Client: The target is S100 calcium binding protein, beta (neural).

Target sequence: MTDLETSMATIIAVFHKYAEREGDKHKLKKSELKDLINDELPNLLGHVKDQATLDGLMESLDADGDAECDFQEFMTFVTMVTICCHEF

Starting nanobody: QVQLVESGGGLVQAGGSLRLSCAASGATFRILRWTWFRQAPGKEREFVAAVDSIGGTTTYLPSVKGRFTISRDNAKNTVYLQMSSLKPEDTAVYYCGGLFLLGGPHLELIFYWGQGTQVTVSS

Co-folded model of the target and the binder:
């Protein structure tokens, strides 16, 4: 596999690693998203330090109001962060 | 650090229009996504609309799609919510929110909330 293909496969695997911990195996709960950010992105984003940020992030990604983040919403988040990191 | 200042709320009759604004000011930042929320008395806060800062992708609560338009002016660090064909059920306190990356040796992800602006739609 190429570097790009490996990277995409890793992103998918990381999503499922955290989504499969509880409840719906195809969605991230707020706690699972927090754990993912803090454990997988600490060098890019640091640790999410307050509940208001976690609440705001989840609510801003969760347009359908189910309090969970699906893969498409997760990829939107990854895209936003990647683009901002590229431009910083 | 970053302050969000909302404006544009008020009283309007059903079928009317309002335009909300929210401006960000403060230290070095990049905004990832602007979001509008609303909260009616006795209800939980709900998502209304969002716009991504890059690419301009918009997302709407289904009940407002076609009536509300979110837009942004990156040069002014401002988001707008144009509300048309307003209904009494749109009555709520409207909050802007922003997902930010703050600059520094390590980026910091943070979400800032506005204080809210009242929108009242009379029948």
């Amino acid at each position: 596999m190429t570097d790009l293909e490996t990277s995409m496969a890793t992103i998918i695997a990381v999503f499922h690693k955290y989504a499969e911990r509880e409840g719906d195996k195809h969605k991230l709960k707020k706690s699972e998203l927090k754990d993912l950010i803090n454990d997988e992105l600490p060098n890019l984003l640091g640790h999410v330090k307050d509940q208001a940020t976690l609440d705001g992030l989840m609510e801003s990604l969760d347009a359908d109001g189910d309090a969970e983040c699906d893969f498409q919403e997760f990829m939107t988040f990854v895209t936003m962060v990647t683009i901002c990191c590229h431009e910083f | 650090q970053v302050q969000l200042v909302e404006s544009g709320g008020g009283l309007v009759q059903a079928g009317g229009s309002l335009r909300l604004s929210c401006a960000a000011s403060g230290a070095t930042f990049r905004i990832l996504r602007w979001t509008w929320f609303r909260q009616a008395p006795g209800k939980e806060r709900e998502f209304v609309a969002a716009v991504d800062s890059i690419g301009g992708t918009t997302t709407y609560l289904p009940s407002v799609k076609g009536r509300f338009t979110i837009s942004r002016d990156n040069a002014k660090n401002t988001v707008y919510l144009q509300m048309s064909s307003l209904k009494p059920e749109d009555t709520a306190v409207y909050y802007c929110g922003g997902l930010f990356l703050l600059g520094g040796p390590h980026l910091e992800l943070i979400f800032y909330w506005g204080q809210g602006t009242q929108v009242t739609v009379s029948s």

Consultant: Every structure and binding outcome here is computed; nothing is measured.

Client: Numbering sequentially along each chain, what do the binder swaps R30I, L99I, P105L and I110K do?

Consultant: Arg30 lies against target Glu87 and Phe88, forming a salt bridge with the glutamate. Leu99 touches target Leu57, Ile110 grazes target Thr53, and Pro105 has no lasting contact. Together the swaps are predicted to boost binding, so this becomes the baseline. Ile30 rests on target Cys84 and Phe88, Ile99 reaches target Leu57 and Ser60, and Lys110 pairs with target Asp50. Binder Thr35 also gains a hydrogen bond to Ser60. Nonpolar packing and the new charge pair plausibly help, but no swap can be credited alone.

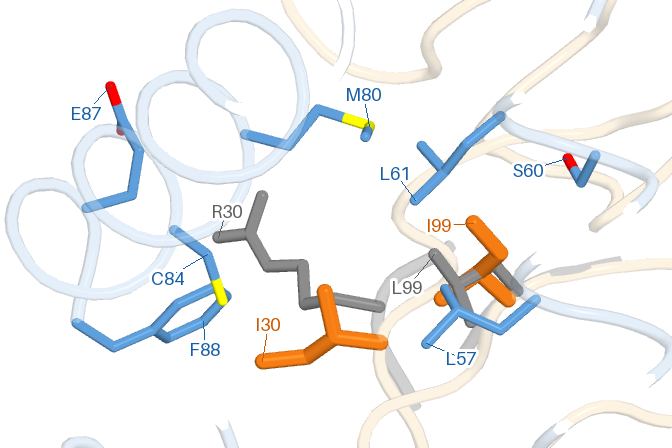
R30I and L99I, with old side chains gray, new ones orange, and target residues including Leu57, Ser60, Cys84 and Phe88 blue. In every panel, a dashed line is a polar contact in that particular model; the description keeps to bonds found in a majority of the models.

Client: What about I54M, L101Y, L107W and K110N?

Consultant: Ile54, Leu101 and Leu107 touch target Ile83, Leu45 and Leu44 respectively, while Lys110 pairs with Asp50. Predicted affinity falls, and the baseline stands. Met54 keeps its contact and Tyr101 adds a hydrogen bond to the backbone of target Leu44, but Trp107 and Asn110 only brush the surface. Losing the salt bridge, along with binder Phe111's backbone hydrogen bond to target Thr53, may outweigh the gains.

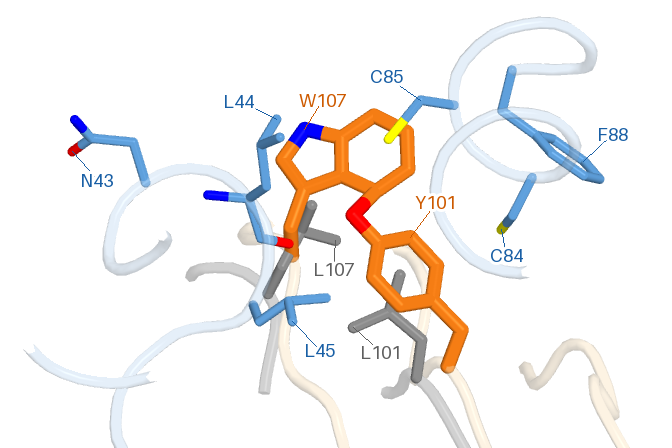
L101Y and L107W near target Leu44, Leu45, Cys84 and Phe88.

Client: Suppose I30R and K110I restore two starting residues?

Consultant: Ile30 sits on target Cys84 and Phe88, and Lys110 meets target Asp50. This variant is expected to be a much weaker binder. It cannot be placed reliably on the target, so its contacts are unknown. The result suggests that Ile30, Lys110 or both matter to the baseline, which keeps them.

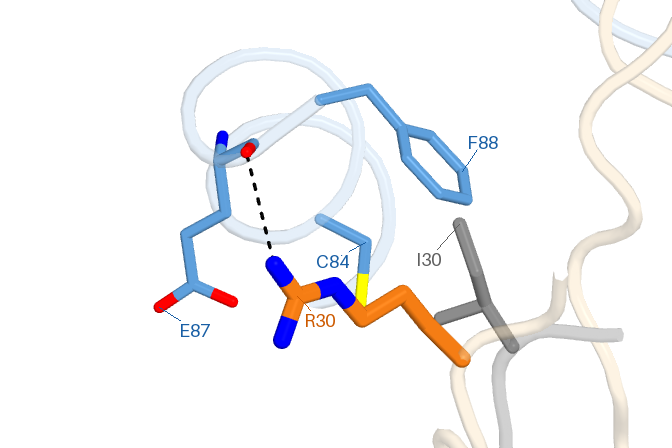
I30R beside target Cys84, Glu87 and Phe88.

Client: How do I30L, L107Y, L109F and K110R fare?

Consultant: Ile30, Leu107 and Lys110 make the contacts just described. Leu109 nestles among target Leu45, Val48 and Phe77, and shares a backbone hydrogen bond with Leu45. Predicted affinity is far lower, with no dependable binding arrangement. Phenylalanine may crowd the space that Leu109 fills, though the other swaps could also be responsible.

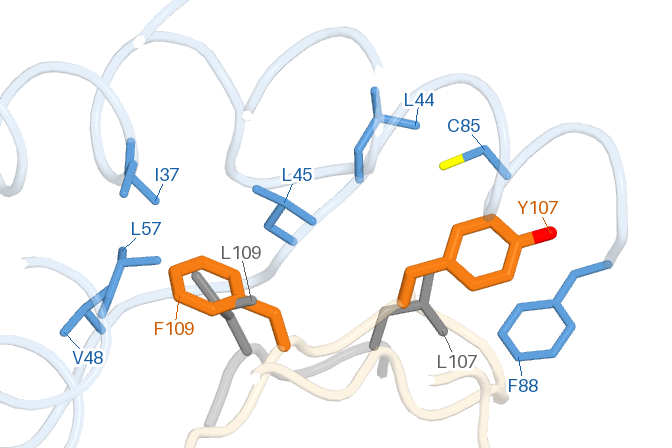
L109F and L107Y near target Leu44, Leu45, Val48 and Leu57.

Client: And K110S with F111S?

Consultant: Next to Lys110's salt bridge, Phe111 lies across target Thr53, Gly56 and Ser60, its backbone hydrogen bonded to Thr53. The pair is predicted to diminish binding sharply, and no trustworthy complex emerges. Serine supplies neither a positive charge nor a broad nonpolar face, so two neighboring attachments probably weaken at once.

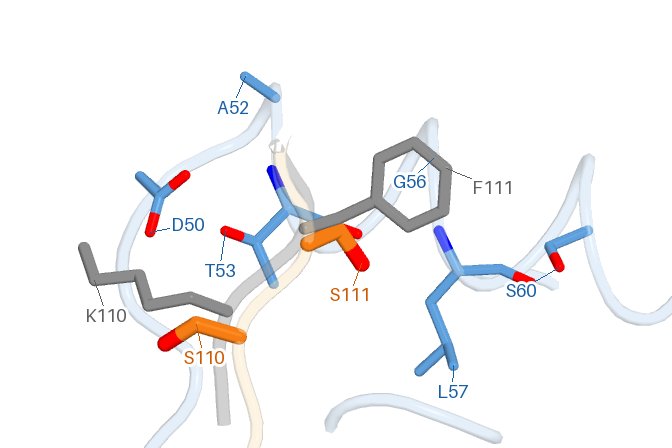
F111S and K110S laid onto the earlier design's pose, near target Asp50, Thr53, Gly56 and Ser60.

Client: What happens with D52E and F111Y?

Consultant: Asp52 touches target Met80, and Phe111 covers the target helix around Gly56. Predicted affinity falls steeply, leaving the binder's position uncertain. Both swaps are chemically modest, but each adds bulk. A tight fit might not accept tyrosine's hydroxyl or glutamate's extra length; this variant cannot separate the two.

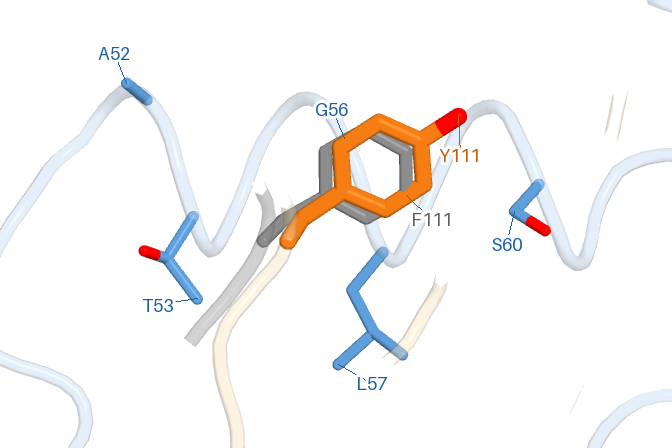
F111Y beside target Thr53, Gly56, Leu57 and Ser60.

Client: What do R33T, T35F, L101I and L109F give?

Consultant: Arg33 hydrogen bonds to the backbone of target Ser60 and leans on target Met80. Thr35 also bonds to Ser60, while Leu101 and Leu109 both touch target Leu45. A far weaker binder is expected, with no reliable contacts to inspect. Disrupted bonding around Ser60 is one plausible cause. L109F appears in another large loss, but again in company.

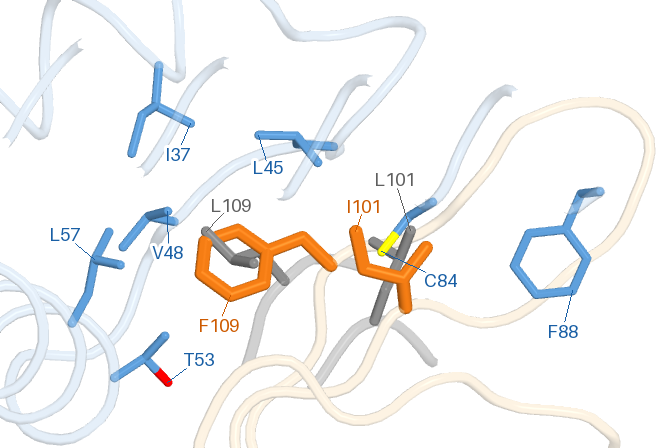
L109F and L101I near target Ile37, Leu45, Val48 and Leu57.

Client: How about I54L and L107Y?

Consultant: Ile54 rests on target Ile83, and Leu107 on target Leu44. Predicted affinity rises, and both swaps enter the baseline. Leu54 retains Ile83 and extends to target Cys84 and Phe88, whereas Tyr107 only skims the surface. Leucine's shape may suit this nonpolar patch better, since isoleucine and methionine both reach only Ile83, although its effect is not isolated.

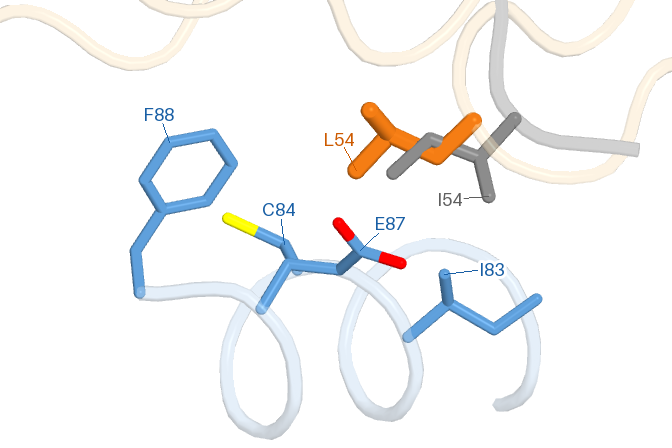
I54L beside target Ile83, Cys84, Glu87 and Phe88.

Client: What does H106G do alone?

Consultant: His106 has no consistent contact with the target. The swap is predicted to boost binding and is carried forward. Gly106 forms a backbone-to-backbone hydrogen bond with target Leu44, and binder Tyr107 forms another with target Gly46. Binder Leu105 now touches target Cys85, while Leu109 shifts from target Phe77 toward Val48. Glycine's small size and flexibility probably let CDR3, the binder's third binding loop, settle along the target backbone.

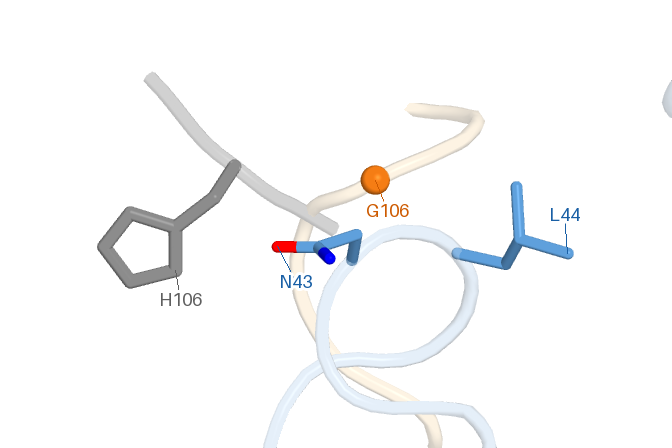
H106G near target Asn43 and Leu44, with the old binder laid onto the new pose.

Client: And F111H alone?

Consultant: Phe111 spans target Thr53, Gly56 and Ser60. With histidine, predicted affinity is much lower, and the binder has no convincing placement. This single swap shows how sensitive the position is. Target Gly56 has no side chain, likely leaving a flat patch that suits a phenyl ring better than a smaller, more polar one.

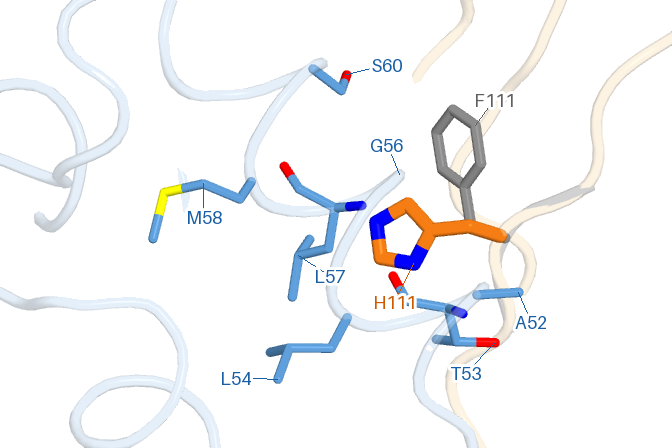
F111H laid onto the earlier design's pose, near target Thr53, Gly56, Leu57 and Ser60.

Client: What follows from F100V and Y107N?

Consultant: Phe100 has no persistent target contact, and Tyr107 bonds through its backbone to target Gly46. This variant is expected to be a stronger binder and becomes the baseline. Val100 likewise has no regular partner, and Asn107 keeps the backbone bond. Binder Leu105 gains target Cys84, while binder Trp113 loses target Gly56. These contacts do not clearly explain the improvement.

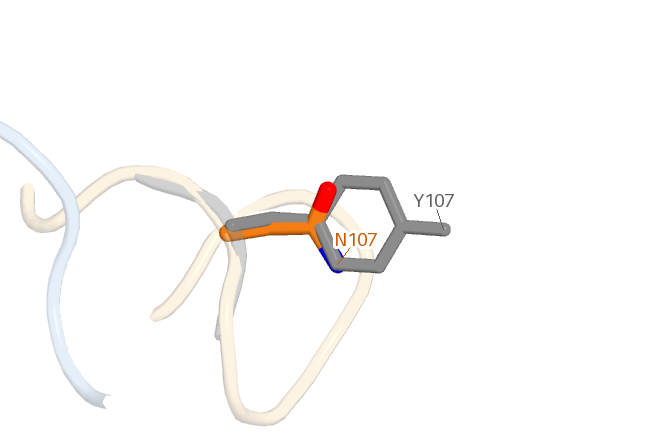
Y107N, with no target residue close enough to be drawn.

Client: What about T35Y, I99Y, G106F and F111M?

Consultant: Thr35, Ile99 and Phe111 all meet target Ser60, and Gly106 bonds to the backbone of target Leu44. Predicted affinity falls a long way, and the modelled complex is too uncertain to interpret. The tyrosines may crowd the helix, phenylalanine may hinder the loop, and methionine lacks a flat ring. Any of these could contribute.

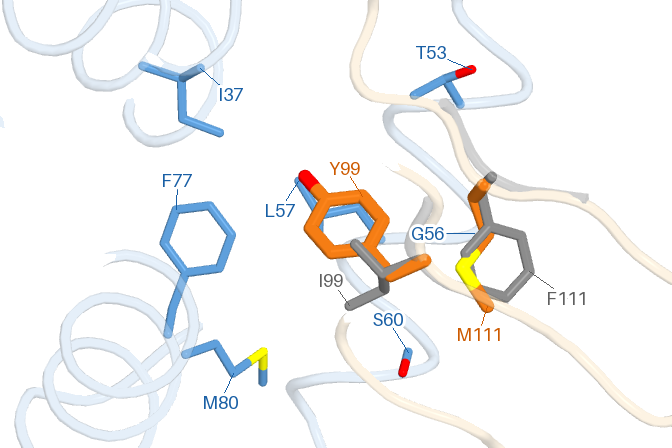
I99Y and F111M laid onto the earlier design's pose, near target Gly56, Leu57, Ser60 and Met80.

Client: How does I99L with G106E compare?

Consultant: Ile99 touches target Leu57 and Ser60, and Gly106 holds target Leu44's backbone. Predicted affinity is lower than the baseline's. Leu99 exchanges Ser60 for target Met80, binder Leu32 loses Met80, and binder Thr35 loses its Ser60 hydrogen bond. Glu106 makes no lasting contact, though binder Asn107 picks up a bond to Leu44. Both sites seem disturbed, so the blame cannot be divided.

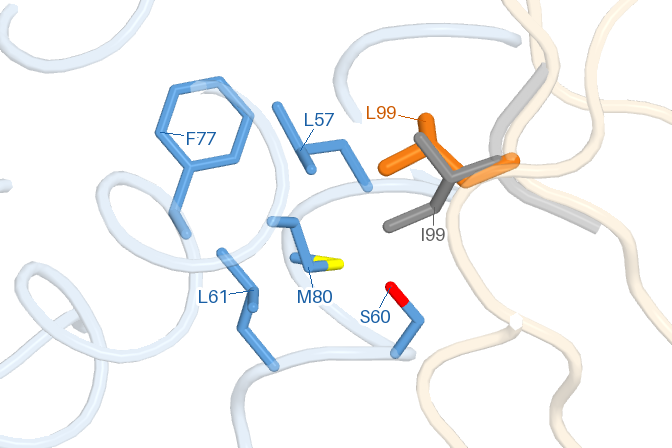
I99L among target Leu57, Ser60, Phe77 and Met80.

Client: What does K110E do?

Consultant: Lys110 forms the salt bridge with target Asp50. Reversing its charge is predicted to diminish binding, so lysine stays. Glu110 hydrogen bonds to target Thr53 but puts a negative charge near Asp50, and binder Phe111 loses its backbone bond to Thr53. Replacing attraction with repulsion is the likely cost, even though binder Glu108 no longer sits close to Asp50.

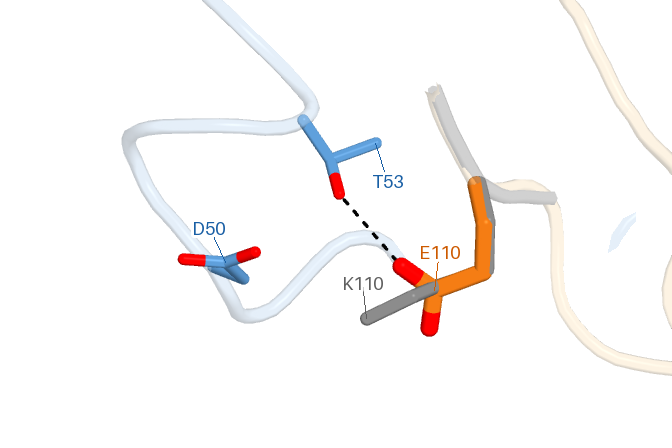
K110E beside target Asp50 and Thr53.

Client: And I99L with G106S?

Consultant: Again, Ile99 starts against target Leu57 and Ser60, with Gly106 bonded to target Leu44. The variant is expected to be a weaker binder and is not kept. Even the small Ser106 loses that bond, which supports a role for glycine's flexibility. Leu99 again moves to target Met80, and the same Leu32 contact and Thr35 bond disappear. That bond first appears alongside L99I, suggesting that isoleucine helps organize this region.

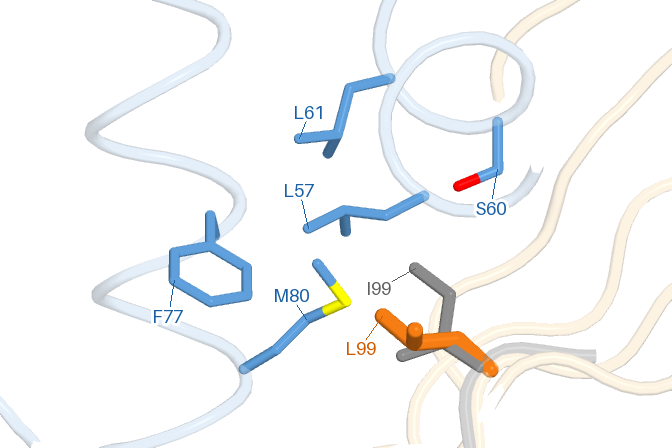
I99L near target Leu57, Ser60, Leu61 and Met80.

Client: What about G55L, L101P, L109Y and K110R?

Consultant: Gly55 grazes target Ile83, Leu101 and Leu109 share target Leu45, and Lys110 pairs with target Asp50. These swaps are predicted to diminish binding greatly, with no credible arrangement on the target. Proline could distort the loop, and tyrosine could overfill Leu109's site. Every variant with an aromatic residue at 109 fares badly, as do both with Arg110, but neither change is tested alone.

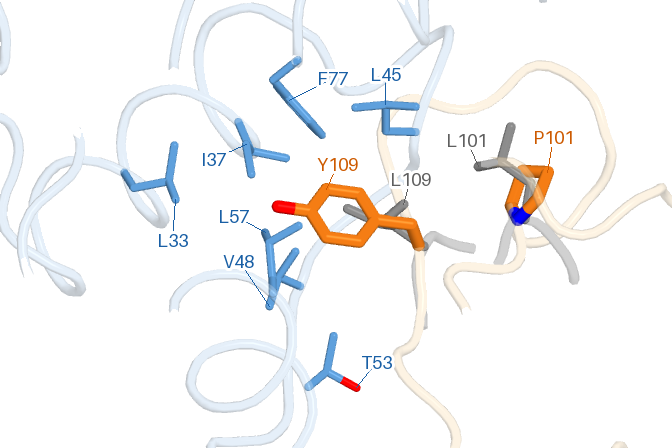
L109Y and L101P laid onto the earlier design's pose, near target Leu45, Val48, Leu57 and Phe77.

Client: Which design comes out best overall?

Consultant: The baseline carrying R30I, I54L, L99I, F100V, P105L, H106G, L107N and I110K. Its predicted affinity is far higher than the starting nanobody's, and its interface is modelled with confidence.

Final sequence: QVQLVESGGGLVQAGGSLRLSCAASGATFIILRWTWFRQAPGKEREFVAAVDSLGGTTTYLPSVKGRFTISRDNAKNTVYLQMSSLKPEDTAVYYCGGIVLLGGLGNELKFYWGQGTQVTVSS

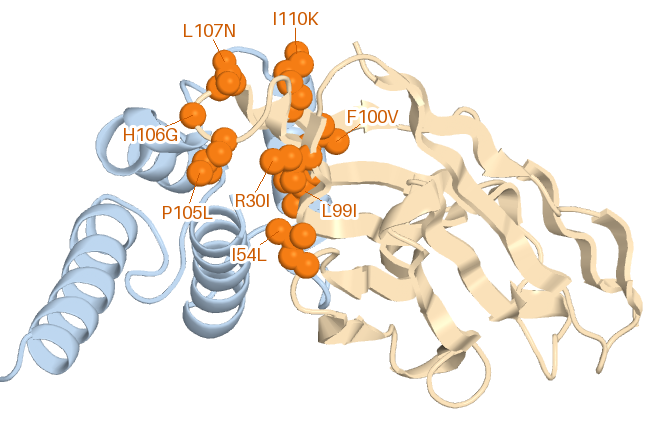
The whole final complex, with the target pale blue, the binder pale orange, and side chains that differ from the start as orange spheres.

Client: So what does this target want from a binder?

Consultant: The predictions favor closely fitting aliphatic side chains on its nonpolar surfaces. Binder Ile30, Leu32, Leu54 and Leu105 cover the patch formed by target Met80, Ile83, Cys84, Cys85 and Phe88. Binder Leu101 and Leu109 meet target Leu45, with Leu109 also reaching Val48 and Phe77 in the final model.

Along the target helix from Thr53 to Ser60, they favor phenylalanine at binder position 111 and probably isoleucine at 99, beside hydrogen bonds from Arg33 and Thr35. Positive charges meet the target's acids: binder Lys110 with Asp50, and binder Arg45 with Glu59. Glycine at 106 appears to allow backbone pairing with target Leu44 and Gly46, and position 107 needs no large side chain for that.

The predictions argue most directly against histidine at 111, a negative charge at 110, and giving up Gly106. With less certainty, because those swaps come in combinations, they also discourage other replacements for Phe111 and aromatic bulk at 35, 99 or 109.